# Fitting a helical minibinder to the RelE toxin

The surface this binder covers on RelE, a bacterial addiction module toxin, runs across two helices and onto the neighbouring strands. The helices mix acidic side chains with nonpolar ones, while the strands offer tryptophans, an isoleucine and a lysine.

Target sequence: MKVIWTPQALQDSEAIWEYLVTKNPVAAVKMDELFETAAERLIEFPYMGHAGEISGTLEVFPHENYRLVYEVSGESVWILALVHTSQLWPPVK

Starting binder, 67 residues: MSDDDDEKDILEAFILRIFIEMRQELMEAMEELLQPSDDDDDDDVAEAMSAFFSAFRRLQRALLRLL

Computed backbone of the complex, before any changes:
């Protein structure tokens, strides 16, 4: 079992990093660690999340303010998005 | 008479600034590599990008813990 961050999920995580690092670098590093730790846990427990808002997806919360959306495909966990809980999910057009 | 706390603070700020700049460069490179494409190579590129960013973030954490 391996974890793969989609380009969108990488972009999401980097946007969070860029937002936090200018305000509180310690918090930025800690948040980055929480996201990676959550991804690593999905290697051992790929189905620990609850059913996501988008059909076929699962969700975990690496931090109370961030939703990590993923799916399990074969031997891979695909992290699809990383979303702040104040944001609308799933997004509307 | 130097102060070890001041040296550590300066080193941490310097290393953190390097990581900020490197992550920005990586995101720019990723955006260029992920231009729209008709072939199936996009999944292989995404997997390689994911692995590279994960290794980079682990290195960043390890270095900052030494400070």
């Amino acid at each position: 079992m391996k974890v793969i961050w989609t380009p969108q999920a990488l972009q999401d995580s980097e946007a969070i990093w860029e937002y936090l690092v200018t305000k509180n670098p310690v918090a930025a590093v800690k948040m980055d660690e929480l996201f990676e730790t959550a991804a690593e846990r999905l290697i051992e427990f790929p189905y620990m999340g609850h059913a996501g808002e988008i059909s076929g997806t699962l969700e975990v919360f690496p931090h109370e303010n961030y939703r990590l959306v993923y799916e399990v495909s074969g031997e891979s966990v695909w992290i699809l998005a990383l979303v702040h809980t104040s944001q609308l999910w799933p997004p509307v057009k | 008479m130097s102060d070890d706390d001041d040296e550590k603070d300066i080193l941490e700020a310097f290393i953190l600034r390097i990581f900020i700049e490197m992550r920005q460069e990586l995101m720019e490179a990723m955006e260029e590599l992920l231009q729209p494409s008709d072939d199936d190579d996009d999944d292989d590129v995404a997997e390689a990008m994911s692995a590279f960013f994960s290794a980079f973030r682990r290195l960043q954490r390890a270095l900052l813990r030494l400070l």

The binder has two helices joined by a loop. Each variant is compared with the working design, the best one so far. Structures and outcomes are computed, not measured: every verdict on binding comes from a predicted interface score.

## 1. What does F53K+R57V do?

Result: Predicted binding is weaker, so the starting design stays. On the binder's second helix, Phe53 lies against target Leu10 and Glu14, and Arg57 forms a salt bridge with target Glu36. Losing the ring or the charge pair could be responsible, but the variant cannot be placed reliably.

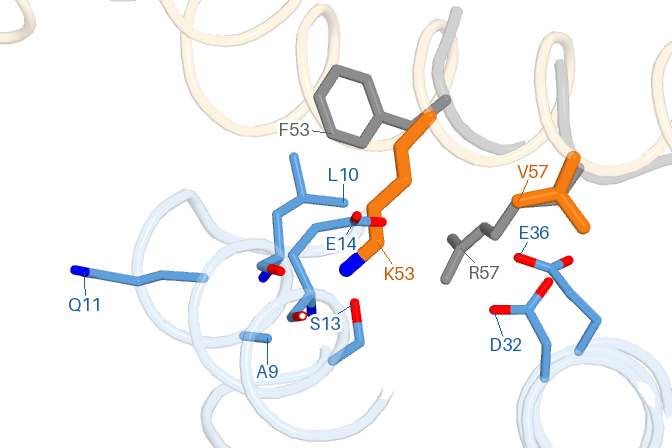
F53K+R57V is overlaid on the earlier pose, with old side chains gray, new ones orange, and target residues including Leu10, Glu14 and Glu36 blue. Dashes in these pictures mark polar contacts in a single prediction; the description keeps to bonds found in a majority of the models.

## 2. How does I20T+L64I compare?

Result: The variant is about level by the score and is not kept. Binder position 20 trades target Trp17 and Val21 for Glu18, while position 64 keeps target Val29 and adds Trp17 and Pro25. Nonpolar contact gained on one binder helix may offset that lost on the other.

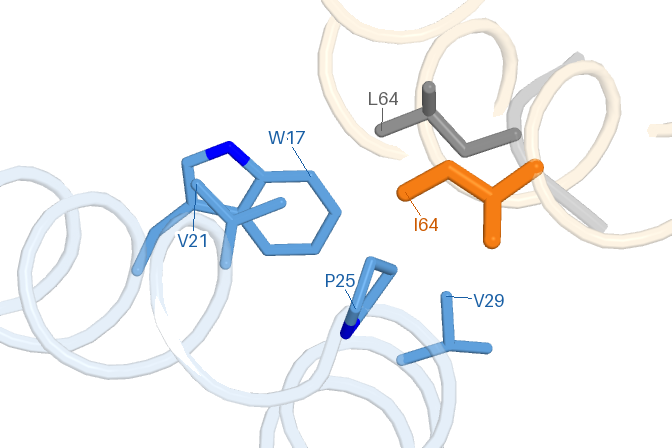
L64I sits near target Trp17, Pro25 and Val29, with the old binder overlaid on the new pose.

## 3. What happens with R58I+R61K?

Result: The pair is predicted to impair binding and is dropped. Binder Arg58 originally pairs with target Glu40, and Arg61 rests against target Glu33 and Glu36. The new pose is uncertain, but isoleucine cannot form a salt bridge, and lysine offers these acids fewer hydrogen bonds than arginine.

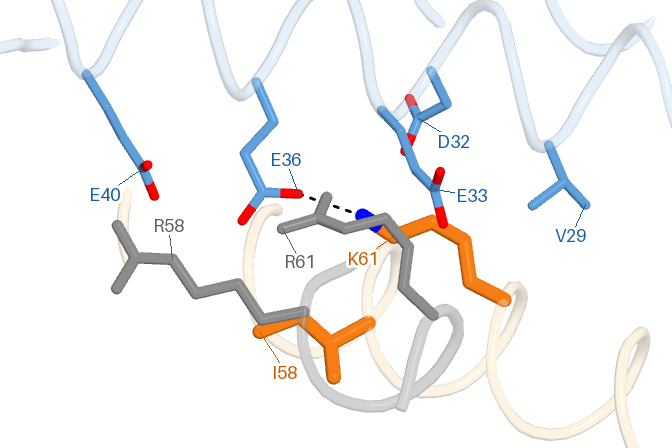
R58I+R61K is shown with target Glu33, Glu36 and Glu40.

## 4. What comes of L16I+A46I+S54R?

Result: The modelled interface improves, and this becomes the working design. Binder Ile16 adds target Val21 to the existing Pro25 contact. Ile46, bulkier than alanine, reaches target Trp78 as well as Pro7. Arg54 replaces serine's hydrogen bond to target Glu36 with a salt bridge and leans on Trp5. Each change suits its surroundings, so none takes sole credit.

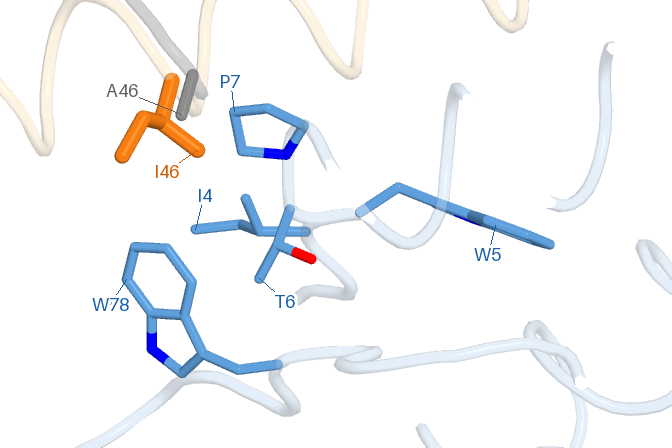
A46I appears beside target Pro7 and Trp78.

## 5. How does E47R+R61P fare?

Result: It is far inferior by the score, with no dependable pose, and is discarded. Binder Glu47 pairs with target Lys2, and binder Arg61 with target Asp32. Arginine at 47 would face a like charge, while proline at 61 removes a charge and probably distorts the helix.

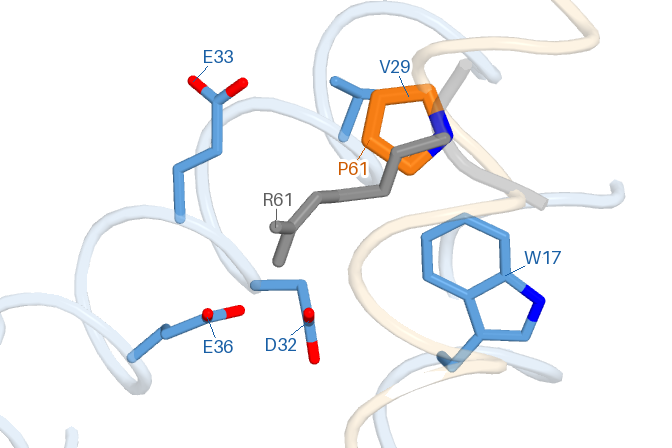
R61P is overlaid on the earlier pose near target Val29, Asp32 and Glu33.

## 6. What is the effect of M49E+R54T?

Result: Predicted binding is weaker, and the working design stands. Binder Glu49 meets target Leu10, where methionine has no steady contact. Thr54, however, only grazes target Trp5 and Glu36, so losing arginine's packing and salt bridge is a plausible cause.

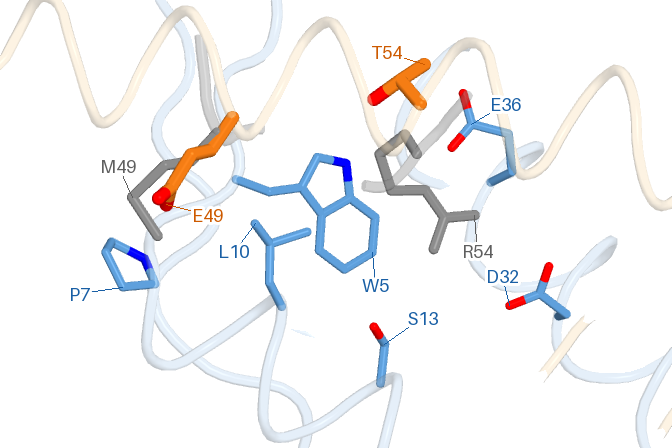
M49E+R54T is drawn with target Trp5, Leu10 and Glu36.

## 7. Where does I20V+R23Q+M49P lead?

Result: The modelled interface deteriorates sharply, and the changes are dropped. On the binder's first helix, Ile20 touches target Glu18 and Arg23 pairs with target Glu14. No trustworthy pose emerges, but likely liabilities are neutral glutamine in place of that charge and proline within the second helix.

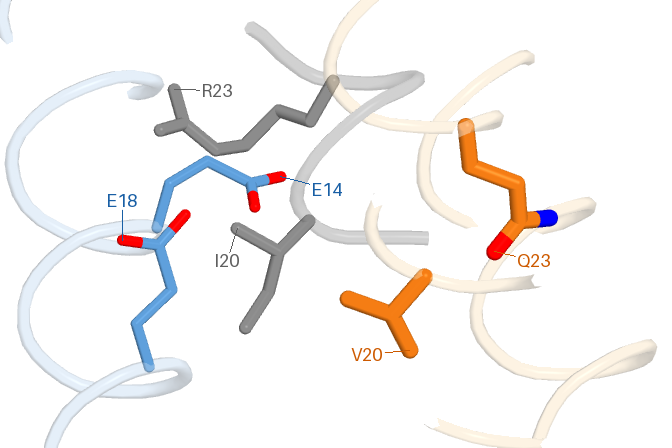
I20V and R23Q are overlaid on the earlier pose beside target Glu14 and Glu18.

## 8. What does E12R+I16R+R54L do?

Result: Predicted binding is about the same, so the working design stays. Binder Arg12 finds no steady partner, and Arg16 gives up isoleucine's close fit against target Val21 and Pro25. Leu54 loses the bridge to target Glu36 but still covers Trp5, and binder Arg58 pairs with target Glu40. Bulk at 54 may therefore matter more than charge.

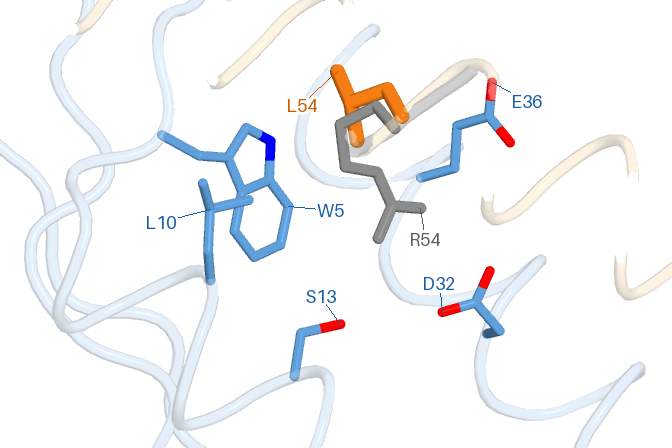
R54L is shown near target Trp5 and Glu36.

## 9. How does R58E+L64K compare?

Result: The variant is far inferior by the score and is set aside. Binder Leu64 sits against target Trp17 and Val29, a nonpolar patch ill suited to lysine. Binder Arg58 has no steady contact here, but glutamate would bring negative charge near the target's acids. Without a reliable pose, both explanations are inferences.

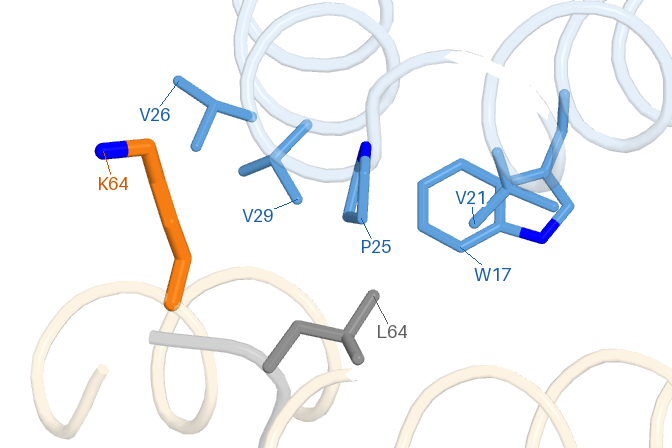
L64K appears with target Trp17, Pro25 and Val29.

## 10. What follows from L34I+R54A+R57Q?

Result: Predicted binding is much weaker, and nothing carries forward. Leu34, in the binder's loop, touches target Pro7, while binder Arg54 and Arg57 pair with target Glu36 and Glu14 respectively. The variant's placement is unresolved, but stripping these charges probably spoils the match to the acidic helices.

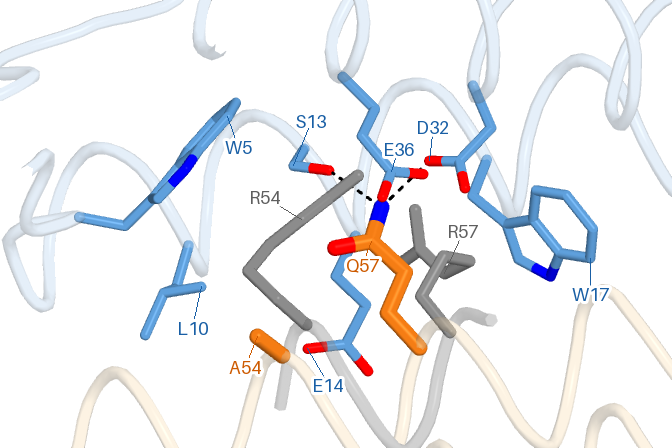
R54A and R57Q are drawn with target Trp5, Glu14 and Glu36.

## 11. What happens with I20K+M49E?

Result: The pair is roughly tied with the working design by the score and is not adopted. Binder Lys20 keeps the contact with target Glu18 and adds a salt bridge, while Glu49 brushes target Leu10. An exposed charge pair may gain little, since water already solvates both partners.

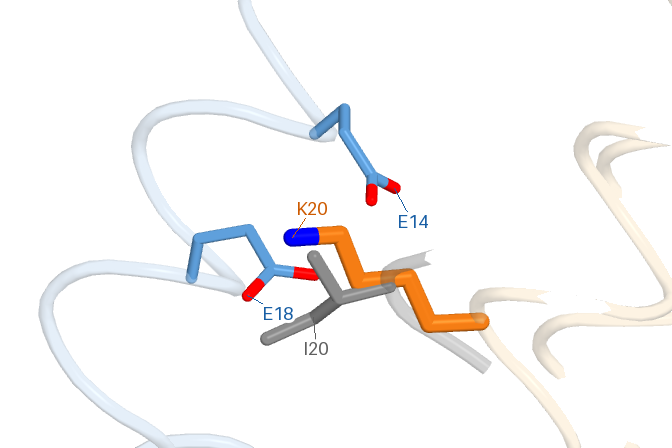
I20K is shown beside target Glu14 and Glu18.

## 12. How does F56L+Q60E fare?

Result: It is predicted to improve binding and becomes the working design. Where binder Gln60 only skims target Trp17, Glu60 packs against it and forms a hydrogen bond, as suits a carboxylate near an indole NH. Binder Glu31 also gains a hydrogen bond to target Gln11. Position 56 has no steady contact before or after, though it may contribute indirectly.

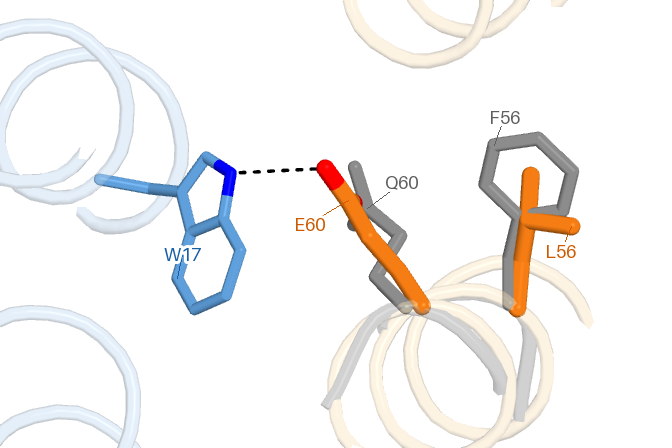
F56L+Q60E is pictured with target Trp17.

## 13. What comes of A13R+M49E?

Result: The modelled interface deteriorates, and the pair is dropped. Binder Met49 now rests on target Pro7, and glutamate exchanges that for a glancing touch on Leu10. Binder position 13 stays off the interface, but its helix loses contacts with target Pro25, Leu10 and Gln11, suggesting a shift.

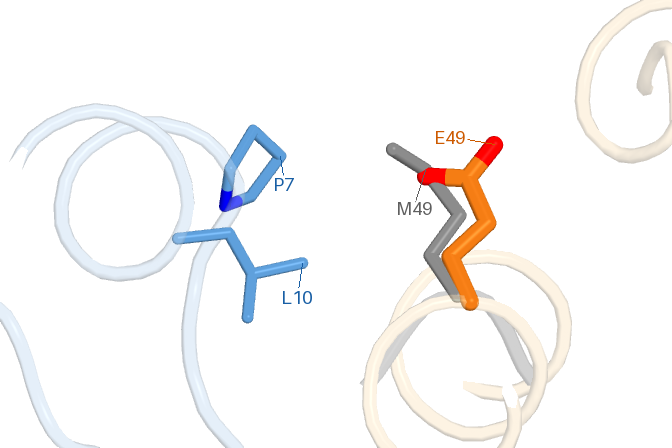
M49E is shown near target Pro7 and Leu10.

## 14. What is the effect of R23N+E47Q?

Result: The changes are predicted to impair binding severely and are not kept. Neutral amides cannot reproduce the salt bridges from binder Arg23 to target Glu14 and binder Glu47 to target Lys2. No convincing pose remains, suggesting that one or both pairs help position the binder.

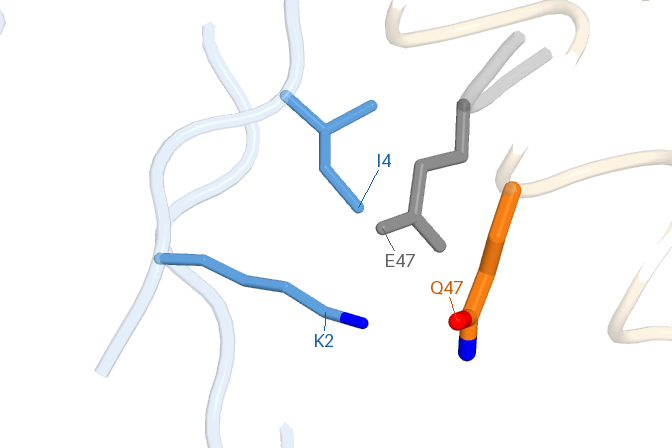
E47Q is overlaid on the earlier pose beside target Lys2 and Ile4.

## 15. Where does E28P+A48I+M49E lead?

Result: Predicted binding is essentially unchanged, and the working design stays. Binder positions 28 and 48 have no steady target contact either way. Position 49 again lets go of target Pro7, and binder Ile20 and Met27 lose packing too. The contacts do not explain why this, or a proline in the first helix, is tolerated.

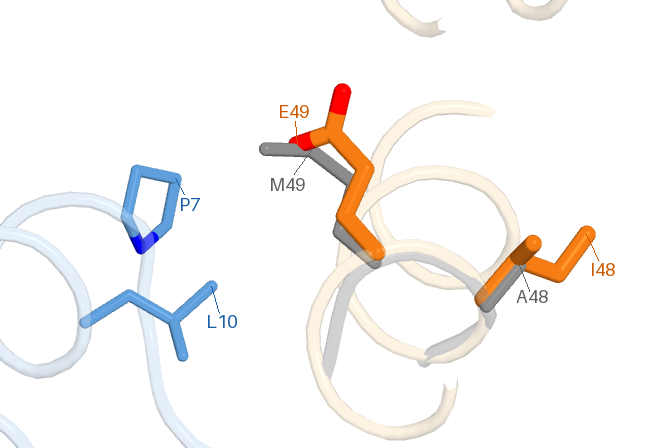
A48I and M49E appear with target Pro7 and Leu10.

## 16. How does A13R+S37A+M49E compare?

Result: It is inferior by the score and is discarded. Neither binder position 13 nor loop position 37 holds the target, and contacts shift much as in variant 13. Both variants contain A13R, whereas M49E also appears in neutral ones, so Arg13 is a suspect, though never tested alone.

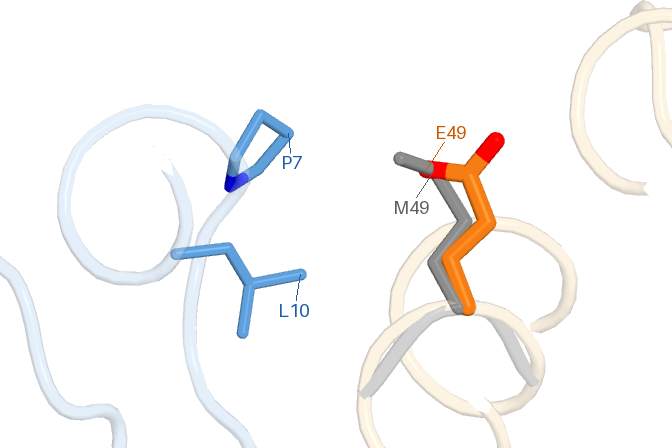
M49E is drawn beside target Pro7 and Leu10.

## 17. What does R23F+R61Y do?

Result: Predicted binding is far weaker, so both arginines stay. Binder Arg23 pairs with target Glu14, while Arg61 bridges to target Asp32 and Glu36 and lies along Trp17 and Val29. The variant has no secure pose. Aromatic rings offer bulk but presumably cannot replace the charges.

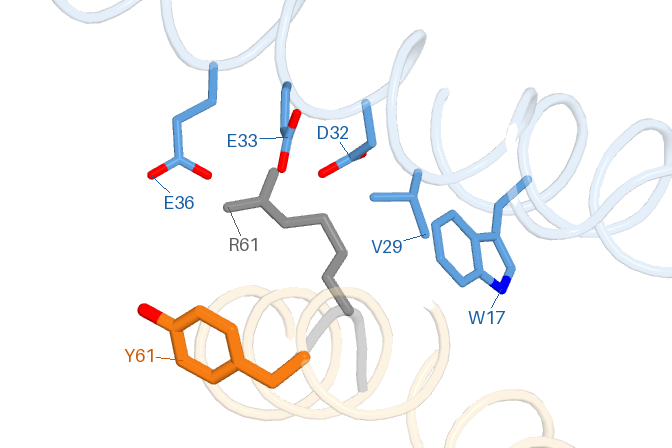
R61Y is overlaid on the earlier pose near target Trp17, Asp32 and Glu36.

## 18. What follows from R57L+L64A?

Result: The modelled interface deteriorates greatly, and the pair is rejected. Binder Arg57 spans target Glu14 and Asp32 with salt bridges that leucine cannot make. Alanine at 64 would cover less of target Trp17 and Val29. Either loss could matter, and the new pose is too uncertain to tell.

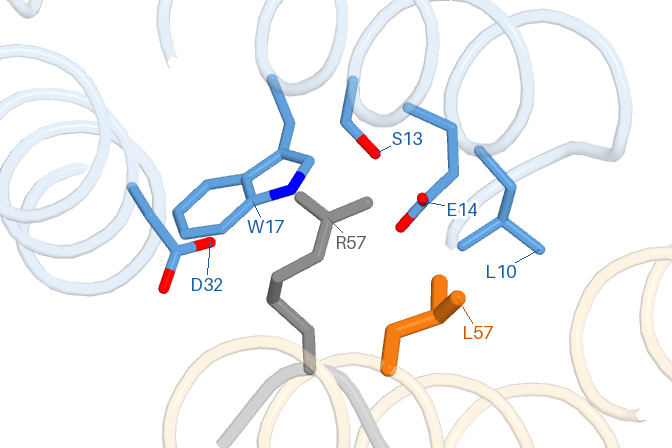
R57L is shown with target Glu14, Trp17 and Asp32.

## 19. How does K8R+A48I fare?

Result: The variant is superior by the score and becomes the working design. Neither position steadily touches the target, before or after. Elsewhere, binder Met30 gains target Pro7 and binder Phe53 gains target Glu14, but other contacts lapse, leaving no clear explanation.

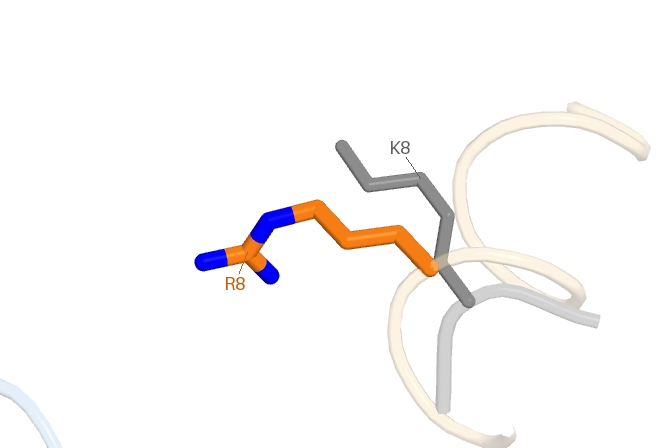
K8R is shown with no target residue close enough to draw.

## What this surface asks of a binder

The best design carries K8R+L16I+A46I+A48I+S54R+F56L+Q60E. It is far superior to the start by the score, and its interface is confidently predicted.

Final sequence: MSDDDDERDILEAFIIRIFIEMRQELMEAMEELLQPSDDDDDDDVIEIMSAFFRALRRLERALLRLL

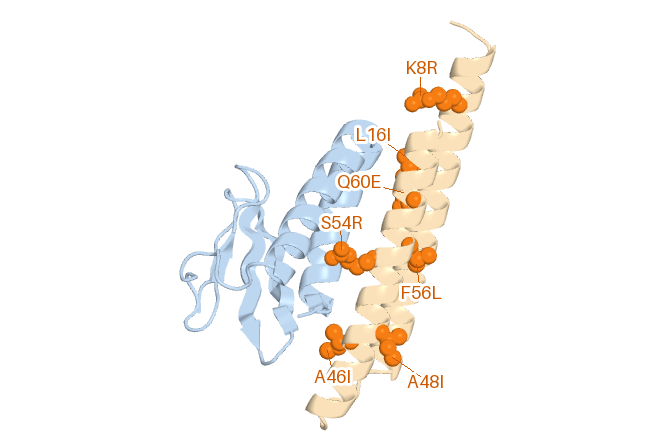
The final complex shows the target in pale blue, the binder in pale orange and the changed side chains as orange spheres.

The predictions favor arginines facing the target's acids: binder Arg23 at Glu14, Arg57 between Glu14 and Asp32, and Arg61 at Asp32 and Glu36. Every variant replacing one has weaker predicted binding, although each includes other changes. Binder Arg54 also pairs with target Glu36, but reaching Trp5 may be its larger role.

Around these charges, the models favor nonpolar packing: binder Ile16 on target Val21 and Pro25, Ile46 on Pro7 and Trp78, Phe53 on Leu10, and leucine or isoleucine at 64 on Trp17 and Val29. Binder acids fit where they have a specific partner, as Glu47 does in target Lys2 and Glu60 in target Trp17. Binder Ser50 adds a hydrogen bond to the backbone of target Trp5.

The predictions argue against removing the charges at binder positions 23, 47, 57 and 61, shrinking position 54, making position 64 small or charged, and putting proline in the second helix.